# Side-chain changes in a minibinder against a BlaI/MecI/CopY regulator

The target was a BlaI/MecI/CopY family transcriptional regulator from Clostridium, possibly a single domain of it, and the binder was a helical miniprotein of 66 residues. All structures and binding outcomes described here were computed, and none was measured in an experiment.

Target sequence: MMDLKKLPQTELEVMNLIWSNEETLSTNQVAEIITLQKGWKAGTTATLLKRLIKKDFLSAEKRGKQFYYFPKVEEKEYKSLETKEFLKNIHGNSLTSLVSMLHDTKDILSDEDLEKLDRMIKNR

Starting design: MDINDRFDALWRADDDGDTTTITTLLDAFATDFLSDDQARELRRAAADDTTIGALMLAYYFYNQLQ

Predicted complex (target, then binder):
Amino acid sequence: MMDLKKLPQTELEVMNLIWSNEETLSTNQVAEIITLQKGWKAGTTATLLKRLIKKDFLSAEKRGKQFYYFPKVEEKEYKSLETKEFLKNIHGNSLTSLVSMLHDTKDILSDEDLEKLDRMIKNR
Amino acid sequence: MDINDRFDALWRADDDGDTTTITTLLDAFATDFLSDDQARELRRAAADDTTIGALMLAYYFYNQLQ
């Protein structure tokens, strides 16, 4: 039985990179982008990739003397998990609490986005 | 033996799943072609109970040297 688990922030950053790219990324490509964004060494990136493979978030495929990485967990699936956990743990499963906080917190949502969200909630 | 021949041997050992040969070739690769810091990093990865982290780094370093 596979239980989807919340990732540490460092591992999530690697997954976000992989999910955001339409093309499959090699180790060199992942390491280069992460170094530019975070300053992490290639060894750190390799360790994070290994951990994600062990957790069944990624698979690795060897092609042309490089490793390439494929997500085994979809971004939508992971976001659903995080959203459910956040609503439960921070807002006590209260949608009103969540929406109120989004409305009251500066720079999270535009007025247009808030109107869309409110309409979606009323139509459920 | 040049770096490409050495890496081809590592690549074949990896394809065969020959863990003992992989470990031997990783150590030789680190000694012969990597800086002291890179070699330490690779050998630390190779001490894990799986070889995949060390192989990822070996492939990374090989491609950086090309």

The starting design laid its fourth helix across the target. Binder residues I52, L55 and M56 covered a patch formed by target L49, K50, F67 and Y69. Binder L57 rested on the small target residues A42, G43 and A46, with Y60 alongside and Y59 against target K62, K65, Q66 and F67. Around this center, acidic side chains on the binder's first helix paired with target K62 and K65, binder E41 on the third helix met target G43, and binder D48, in a loop, paired with target K50.

Each design below was made from, and compared with, the best one up to that point, called the incumbent.

## F7N and Y60W

In comparison to the starting design, the binder carrying F7N and Y60W showed a large loss of predicted affinity. Binder F7 had leaned on target K65, while Y60 had fitted against target T27, N28, A31 and A42. The variant could not be placed reliably on the target, so its new contacts were unknown, and this design alone could not apportion the loss between the changes.

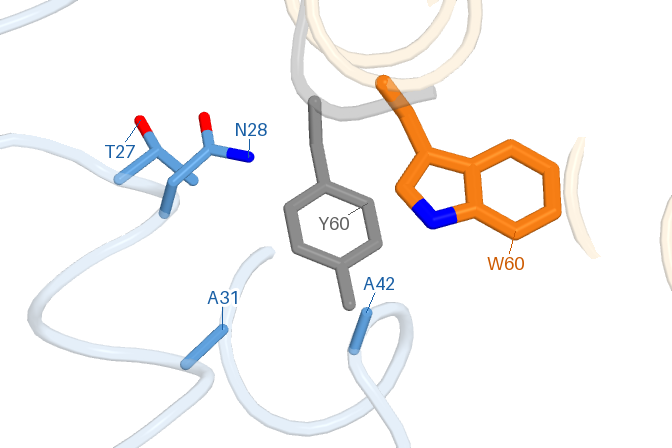
Y60W, overlaid on the earlier design's pose, beside target T27, N28, A31 and A42, with the old side chain gray, the new one orange and target residues blue. Here and below, any dashes link polar atoms that lie close in one sampled model; only those that persist from model to model count as bonds in the text.

## Y60W

After Y60W alone, predicted binding deteriorated sharply. Besides its side-chain packing, the tyrosine had made a backbone hydrogen bond to target N28, and with tryptophan no dependable binding arrangement emerged. The larger indole ring may have been a poor fit for the site. This change was enough to cause a large loss without F7N, whose own effect remained unknown.

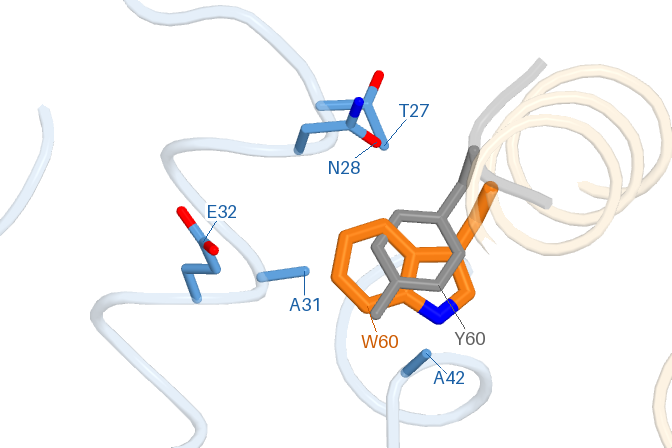
Y60W with target T27, N28, A31, E32 and A42.

## L57N

L57N appeared to compromise modelled binding severely. The leucine had covered target A42, G43 and A46, whose minimal side chains leave a shallow, largely nonpolar surface on the helix. Asparagine is nearly as large as leucine, but its amide needs hydrogen-bond partners when buried. That cost was a plausible cause, although the variant's position was too uncertain to confirm it.

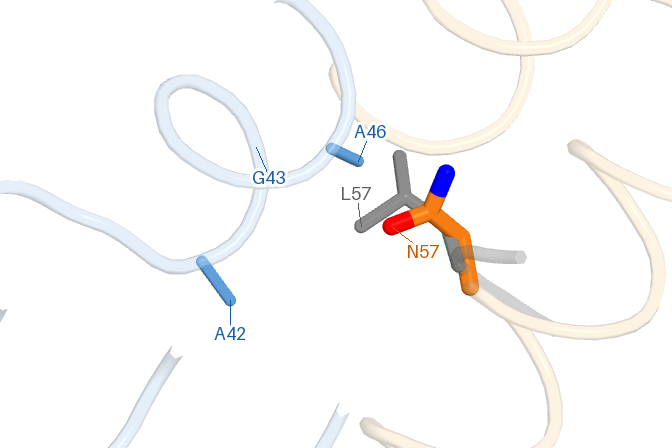
L57N, overlaid on the earlier design's pose, with target A42, G43 and A46.

## L57A and Y59F

Set against the incumbent, the pairing of L57A and Y59F was predicted to be far worse. Alanine removed most of the side chain that had reached target A42, G43 and A46, and phenylalanine removed the hydroxyl from the ring lying near target F67. No trustworthy pose resulted. The sensitivity already seen at binder position 57 made L57A a suspect, but the changes were not separated.

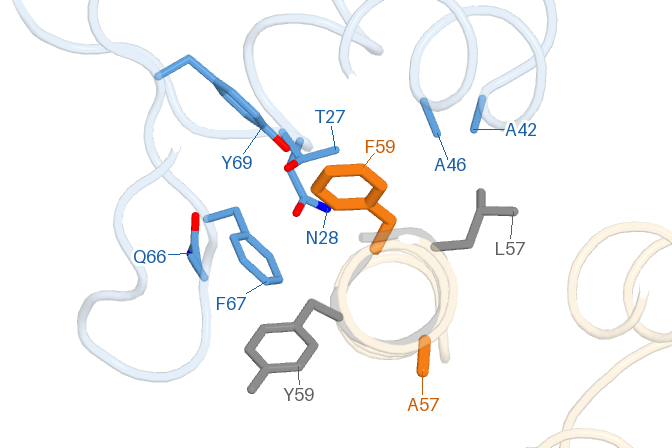
Y59F and L57A, overlaid on the earlier design's pose, with target T27, N28, A42, A46, Q66, F67 and Y69.

## L55V

The binder carrying L55V showed essentially no change in predicted affinity relative to the incumbent. Valine touched target F67 as leucine had, suggesting that a shorter aliphatic group could serve here. Elsewhere, binder Y62 gained contact with target K65, and binder D14 stopped packing against target K62. The change was not kept.

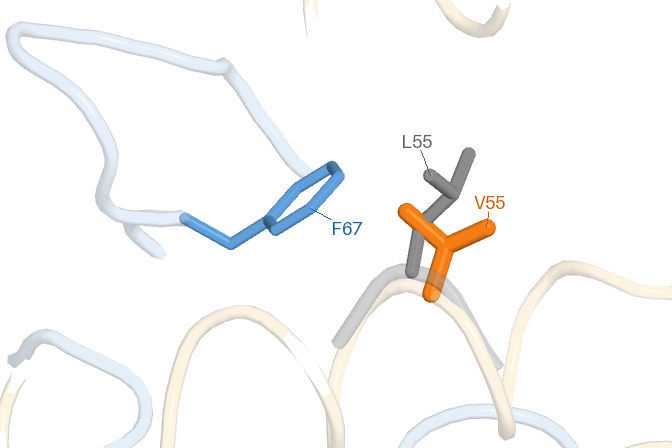
L55V with target F67.

## M56Y and Y59W

Computed binding deteriorated after M56Y and Y59W. Binder M56 had nestled among target L49, F67 and Y69, and Y59 had lain against the stretch from target K62 to F67. A flexible methionine can adapt to a hydrophobic recess in ways that a rigid ring cannot. Both changes added bulk, however, and without a well-defined complex neither could be singled out.

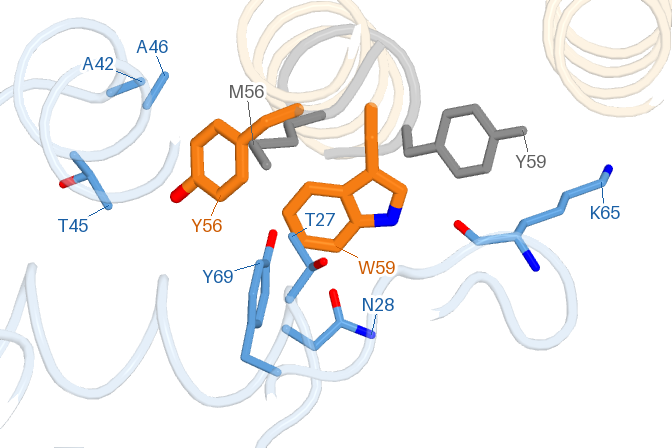
M56Y and Y59W with target T27, N28, A42, T45, A46, K65 and Y69.

## D48V and L57F

Together, D48V and L57F appeared to weaken predicted binding greatly. Valine could not preserve the salt bridge from binder D48 to target K50, and phenylalanine put a broad ring where leucine had fitted over target G43 and its neighbors. Either the missing charge or the altered shape could have been responsible, and the modelling did not settle on a pose.

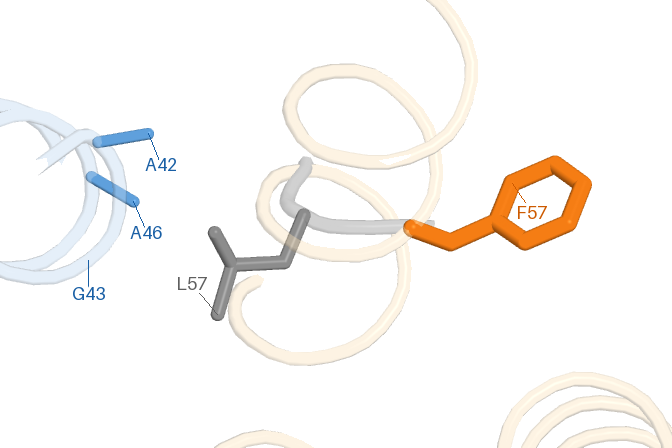
L57F, overlaid on the earlier design's pose, with target A42, G43 and A46.

## A45E

Compared with the incumbent, still the starting design, A45E was predicted to bind better. The alanine, on the binder's third helix, had made no lasting contact with the target. Glutamate reached across to form a hydrogen bond with target T47 and a salt bridge with target K50, so the gain probably came from bringing a carboxylate within range of a hydroxyl and a positive charge.

Other contacts shifted too. Binder W11 met target R63, binder Y62 met target K65, and target A46 touched binder M56 in place of L57. This design became the incumbent.

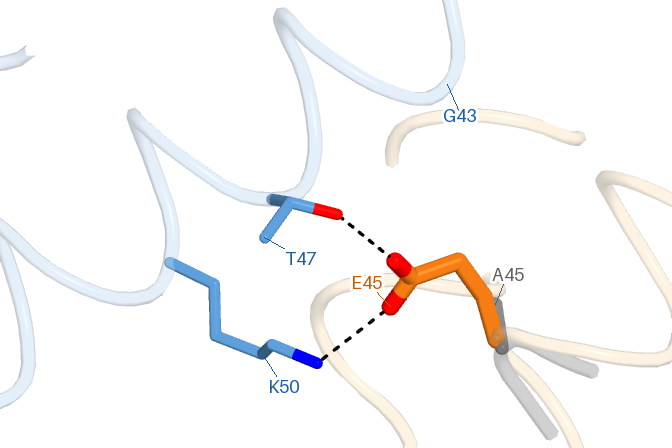
A45E with target G43, T47 and K50.

## L57Y

Relative to the new incumbent, the binder carrying L57Y showed a large loss of computed affinity. Leucine had sat close against target A42 and G43, whereas the tyrosine variant found no convincing placement. A long ring with a polar tip was probably hard to accommodate so near the target's backbone, in keeping with a site selective for both shape and nonpolar character.

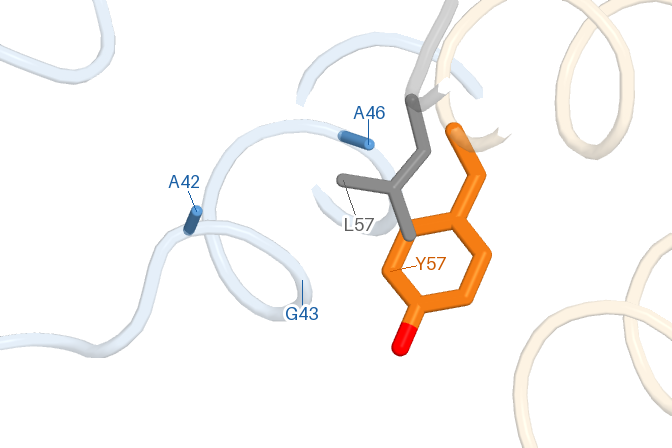
L57Y with target A42, G43 and A46.

## Y60F

Predicted binding fell steeply after Y60F. The tyrosine had packed against target N28, A31 and A42, and removing only its hydroxyl left the binder without a reliable pose. The contacts did not explain this, since the hydrogen bond to target N28 came from the binder's backbone, which phenylalanine shares. Taken with Y60W, the result suggested that both ring size and the hydroxyl mattered.

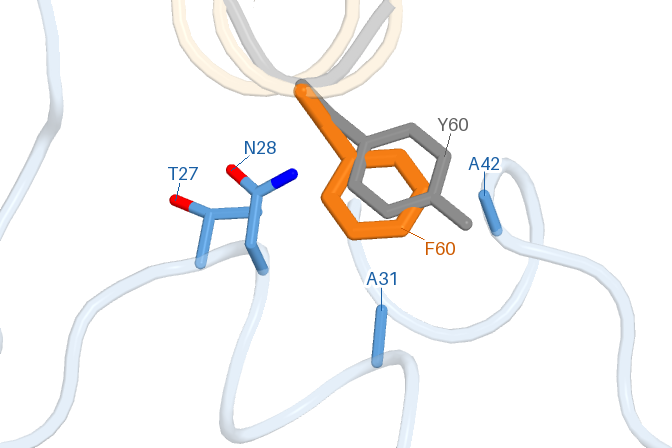
Y60F, overlaid on the earlier design's pose, with target T27, N28, A31 and A42.

## W11D and T50D

W11D with T50D appeared to boost modelled binding. On the binder's first helix, tryptophan had rested against target K62, R63 and K65, and aspartate instead formed salt bridges with K62 and K65. A carboxylate plausibly suited this basic stretch better than a large aromatic group did.

In the binder's loop, T50 had only grazed target K50 and K54, whereas D50 packed against K54. Binder D15 lost its salt bridge to target K62, and binder M56 lost contact with target A46. Both changes were carried forward, though this design did not separate their contributions.

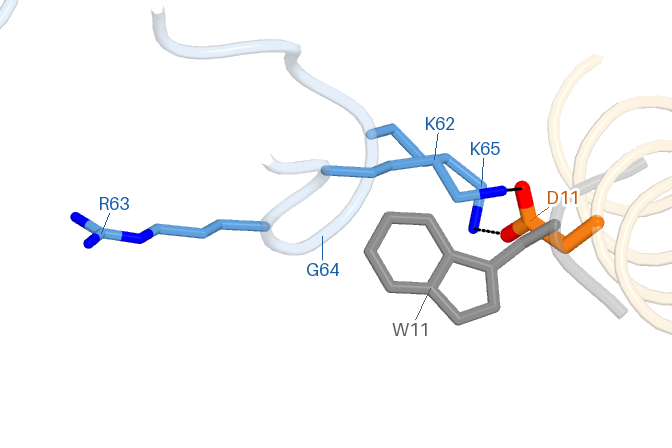
W11D with target K62, R63, G64 and K65.

## D48W and L57W

Against the incumbent, the design with D48W and L57W was computed to be far worse. Binder W48 made no steady contact in return for the lost salt bridge to target K50. Binder W57 still touched target G43 and A46 but no longer A42.

The disturbance extended to the third helix. Binder E41 lost its packing against target K41 and its hydrogen bond to target G43, and binder E45 lost its hydrogen bond to target T47, although binder M56 gained contact with target K50. Added bulk may have displaced that helix, but neither tryptophan could be blamed alone.

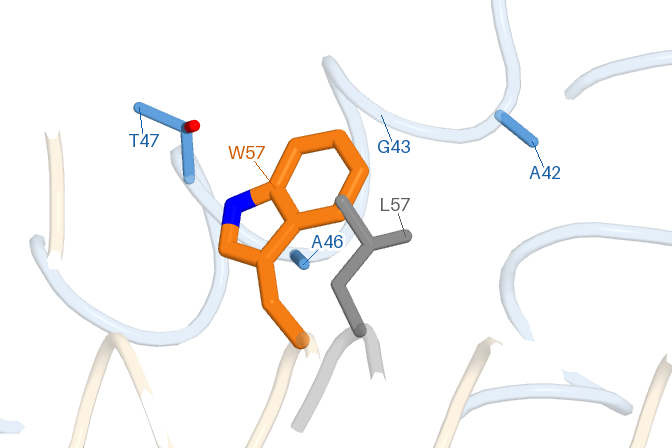
L57W with target A42, G43, A46 and T47.

## D50T

The binder carrying the reversion D50T showed about the same predicted affinity as the incumbent. Aspartate's packing against target K54 gave way to threonine's glancing contact with target K50 and K54, at no evident cost. Because this design retained D11, it pointed to W11D as the main source of the earlier paired gain. The incumbent kept D50.

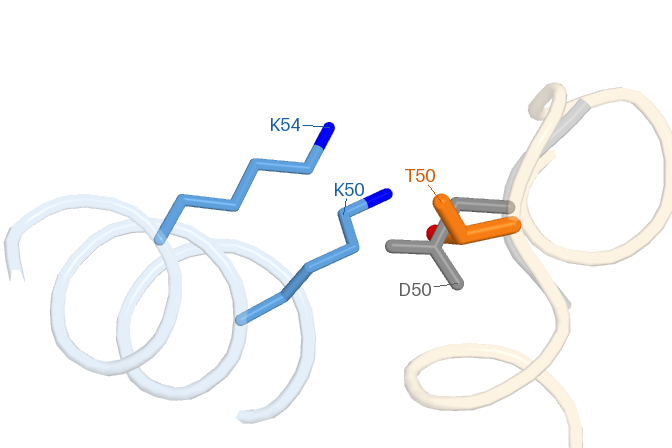
D50T with target K50 and K54.

## Q64F

Modelled binding deteriorated after Q64F. The glutamine, near the end of the binder's fourth helix, had brushed target N28 and E32, and phenylalanine only brushed N28. Binder M56 gained contacts with target A46 and K50. These differences did not clearly explain the loss, though a hydrophobic ring left largely unburied at a polar rim may have been unfavorable.

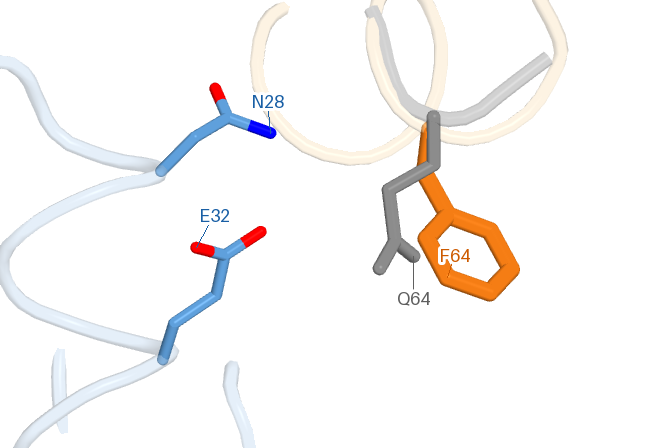
Q64F with target N28 and E32.

## Y59W

On its own, Y59W appeared to strengthen predicted binding. Tryptophan lay against target K62, K65 and F67, as tyrosine had, and its broader face may have covered the lysine chains and the phenyl ring more fully. Binder E45 gained packing against target T47, binder M56 reached target K50, and binder Y62 formed a hydrogen bond to target K65. Meanwhile, K65 lost its contact with binder F7 and its salt bridges with binder D8 and D11.

The change was kept. It also cast suspicion on M56Y in the earlier pairing with Y59W, although that pair had been tested in a different background.

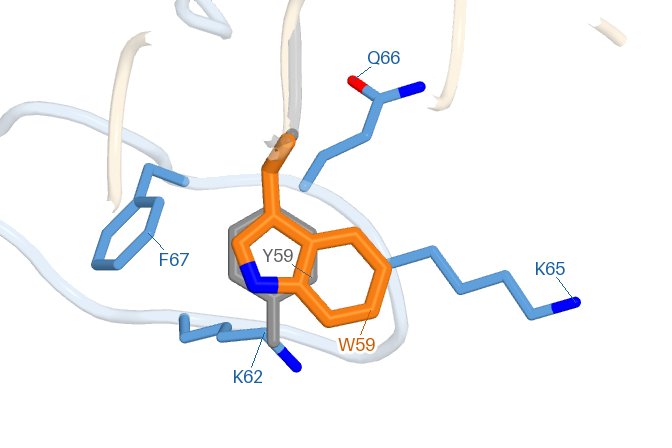
Y59W with target K62, K65, Q66 and F67.

## N4E and E45S

The combination of N4E and E45S was predicted to bind worse than the incumbent. Binder E4 turned a marginal contact with target K65 into a salt bridge. Binder S45, however, kept none of glutamate's interactions with target T47 and K50, and binder E41 lost its hold on target G43. The changes were not tested apart, but the loss agreed with A45E in suggesting that position 45 benefited from reach and negative charge.

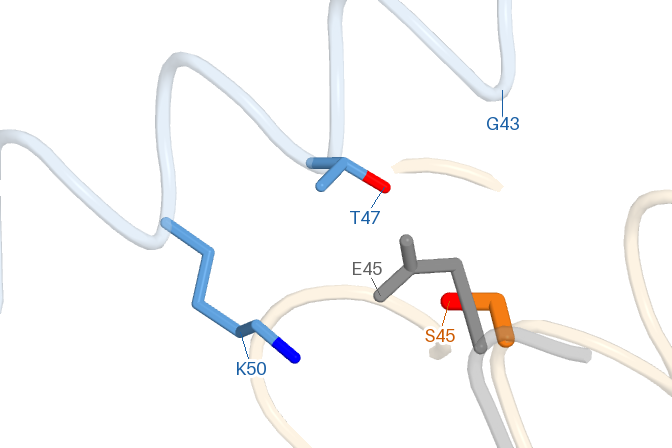
E45S with target G43, T47 and K50.

## E41V

In comparison to the incumbent, the binder carrying E41V showed a loss of predicted affinity. The glutamate had packed against target K41 and G43 and hydrogen-bonded to the backbone of G43. Valine, shorter and lacking a side-chain acceptor, scarcely reached that glycine. Binder L57 also lost contact with target A42 and G43, and binder E45 stopped packing against target T47, so E41 may have helped to seat its neighbors. The change was dropped.

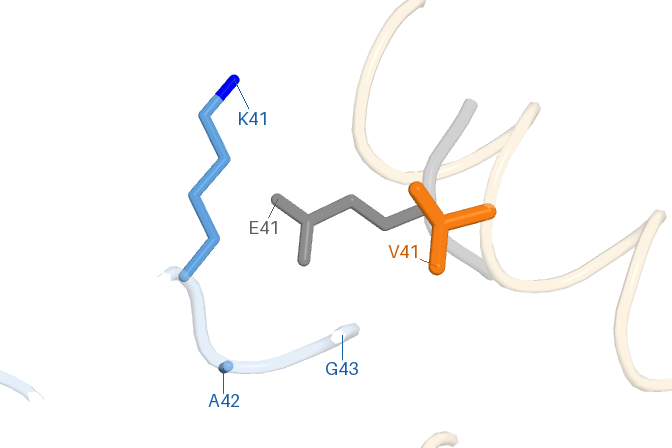
E41V with target K41, A42 and G43.

## W11D, A45E, T50D and Y59W together

The best design of the series carried W11D, A45E, T50D and Y59W. It was predicted to bind far better than the starting design, and its interface was modelled with confidence.

Final design: MDINDRFDALDRADDDGDTTTITTLLDAFATDFLSDDQARELRREAADDDTIGALMLAWYFYNQLQ

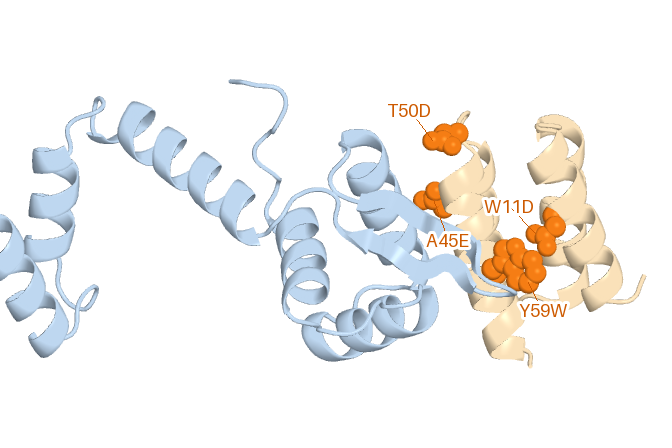
The whole final complex, with the target pale blue, the binder pale orange and the side chains that differ from the start as orange spheres.

## What the target wanted from a binder

The predictions favored a closely fitted hydrophobic and aromatic center on the binder's fourth helix. It comprised leucine at 57 over target A42, G43 and A46, tyrosine at 60 against target T27, N28, A31 and A42, and tryptophan at 59 against target K62, K65 and F67. Methionine at 56 occupied the patch around target L49, I53, F67 and Y69, though it was never changed alone. Position 55 accepted leucine or valine.

Around that center, they favored acidic side chains within reach of specific partners: binder D11 at target K62, binder E41 at the backbone of target G43, and binder E45 at target T47 and K50. Binder D48 also paired with K50, but was replaced only alongside L57, leaving its own importance uncertain. Position 50 tolerated threonine or aspartate.

The predictions argued against polar, smaller or aromatic replacements for binder L57, most directly asparagine and tyrosine, and against even close aromatic relatives of Y60. They also disfavored short, uncharged side chains at binder positions 41 and 45, and phenylalanine at the polar rim at position 64.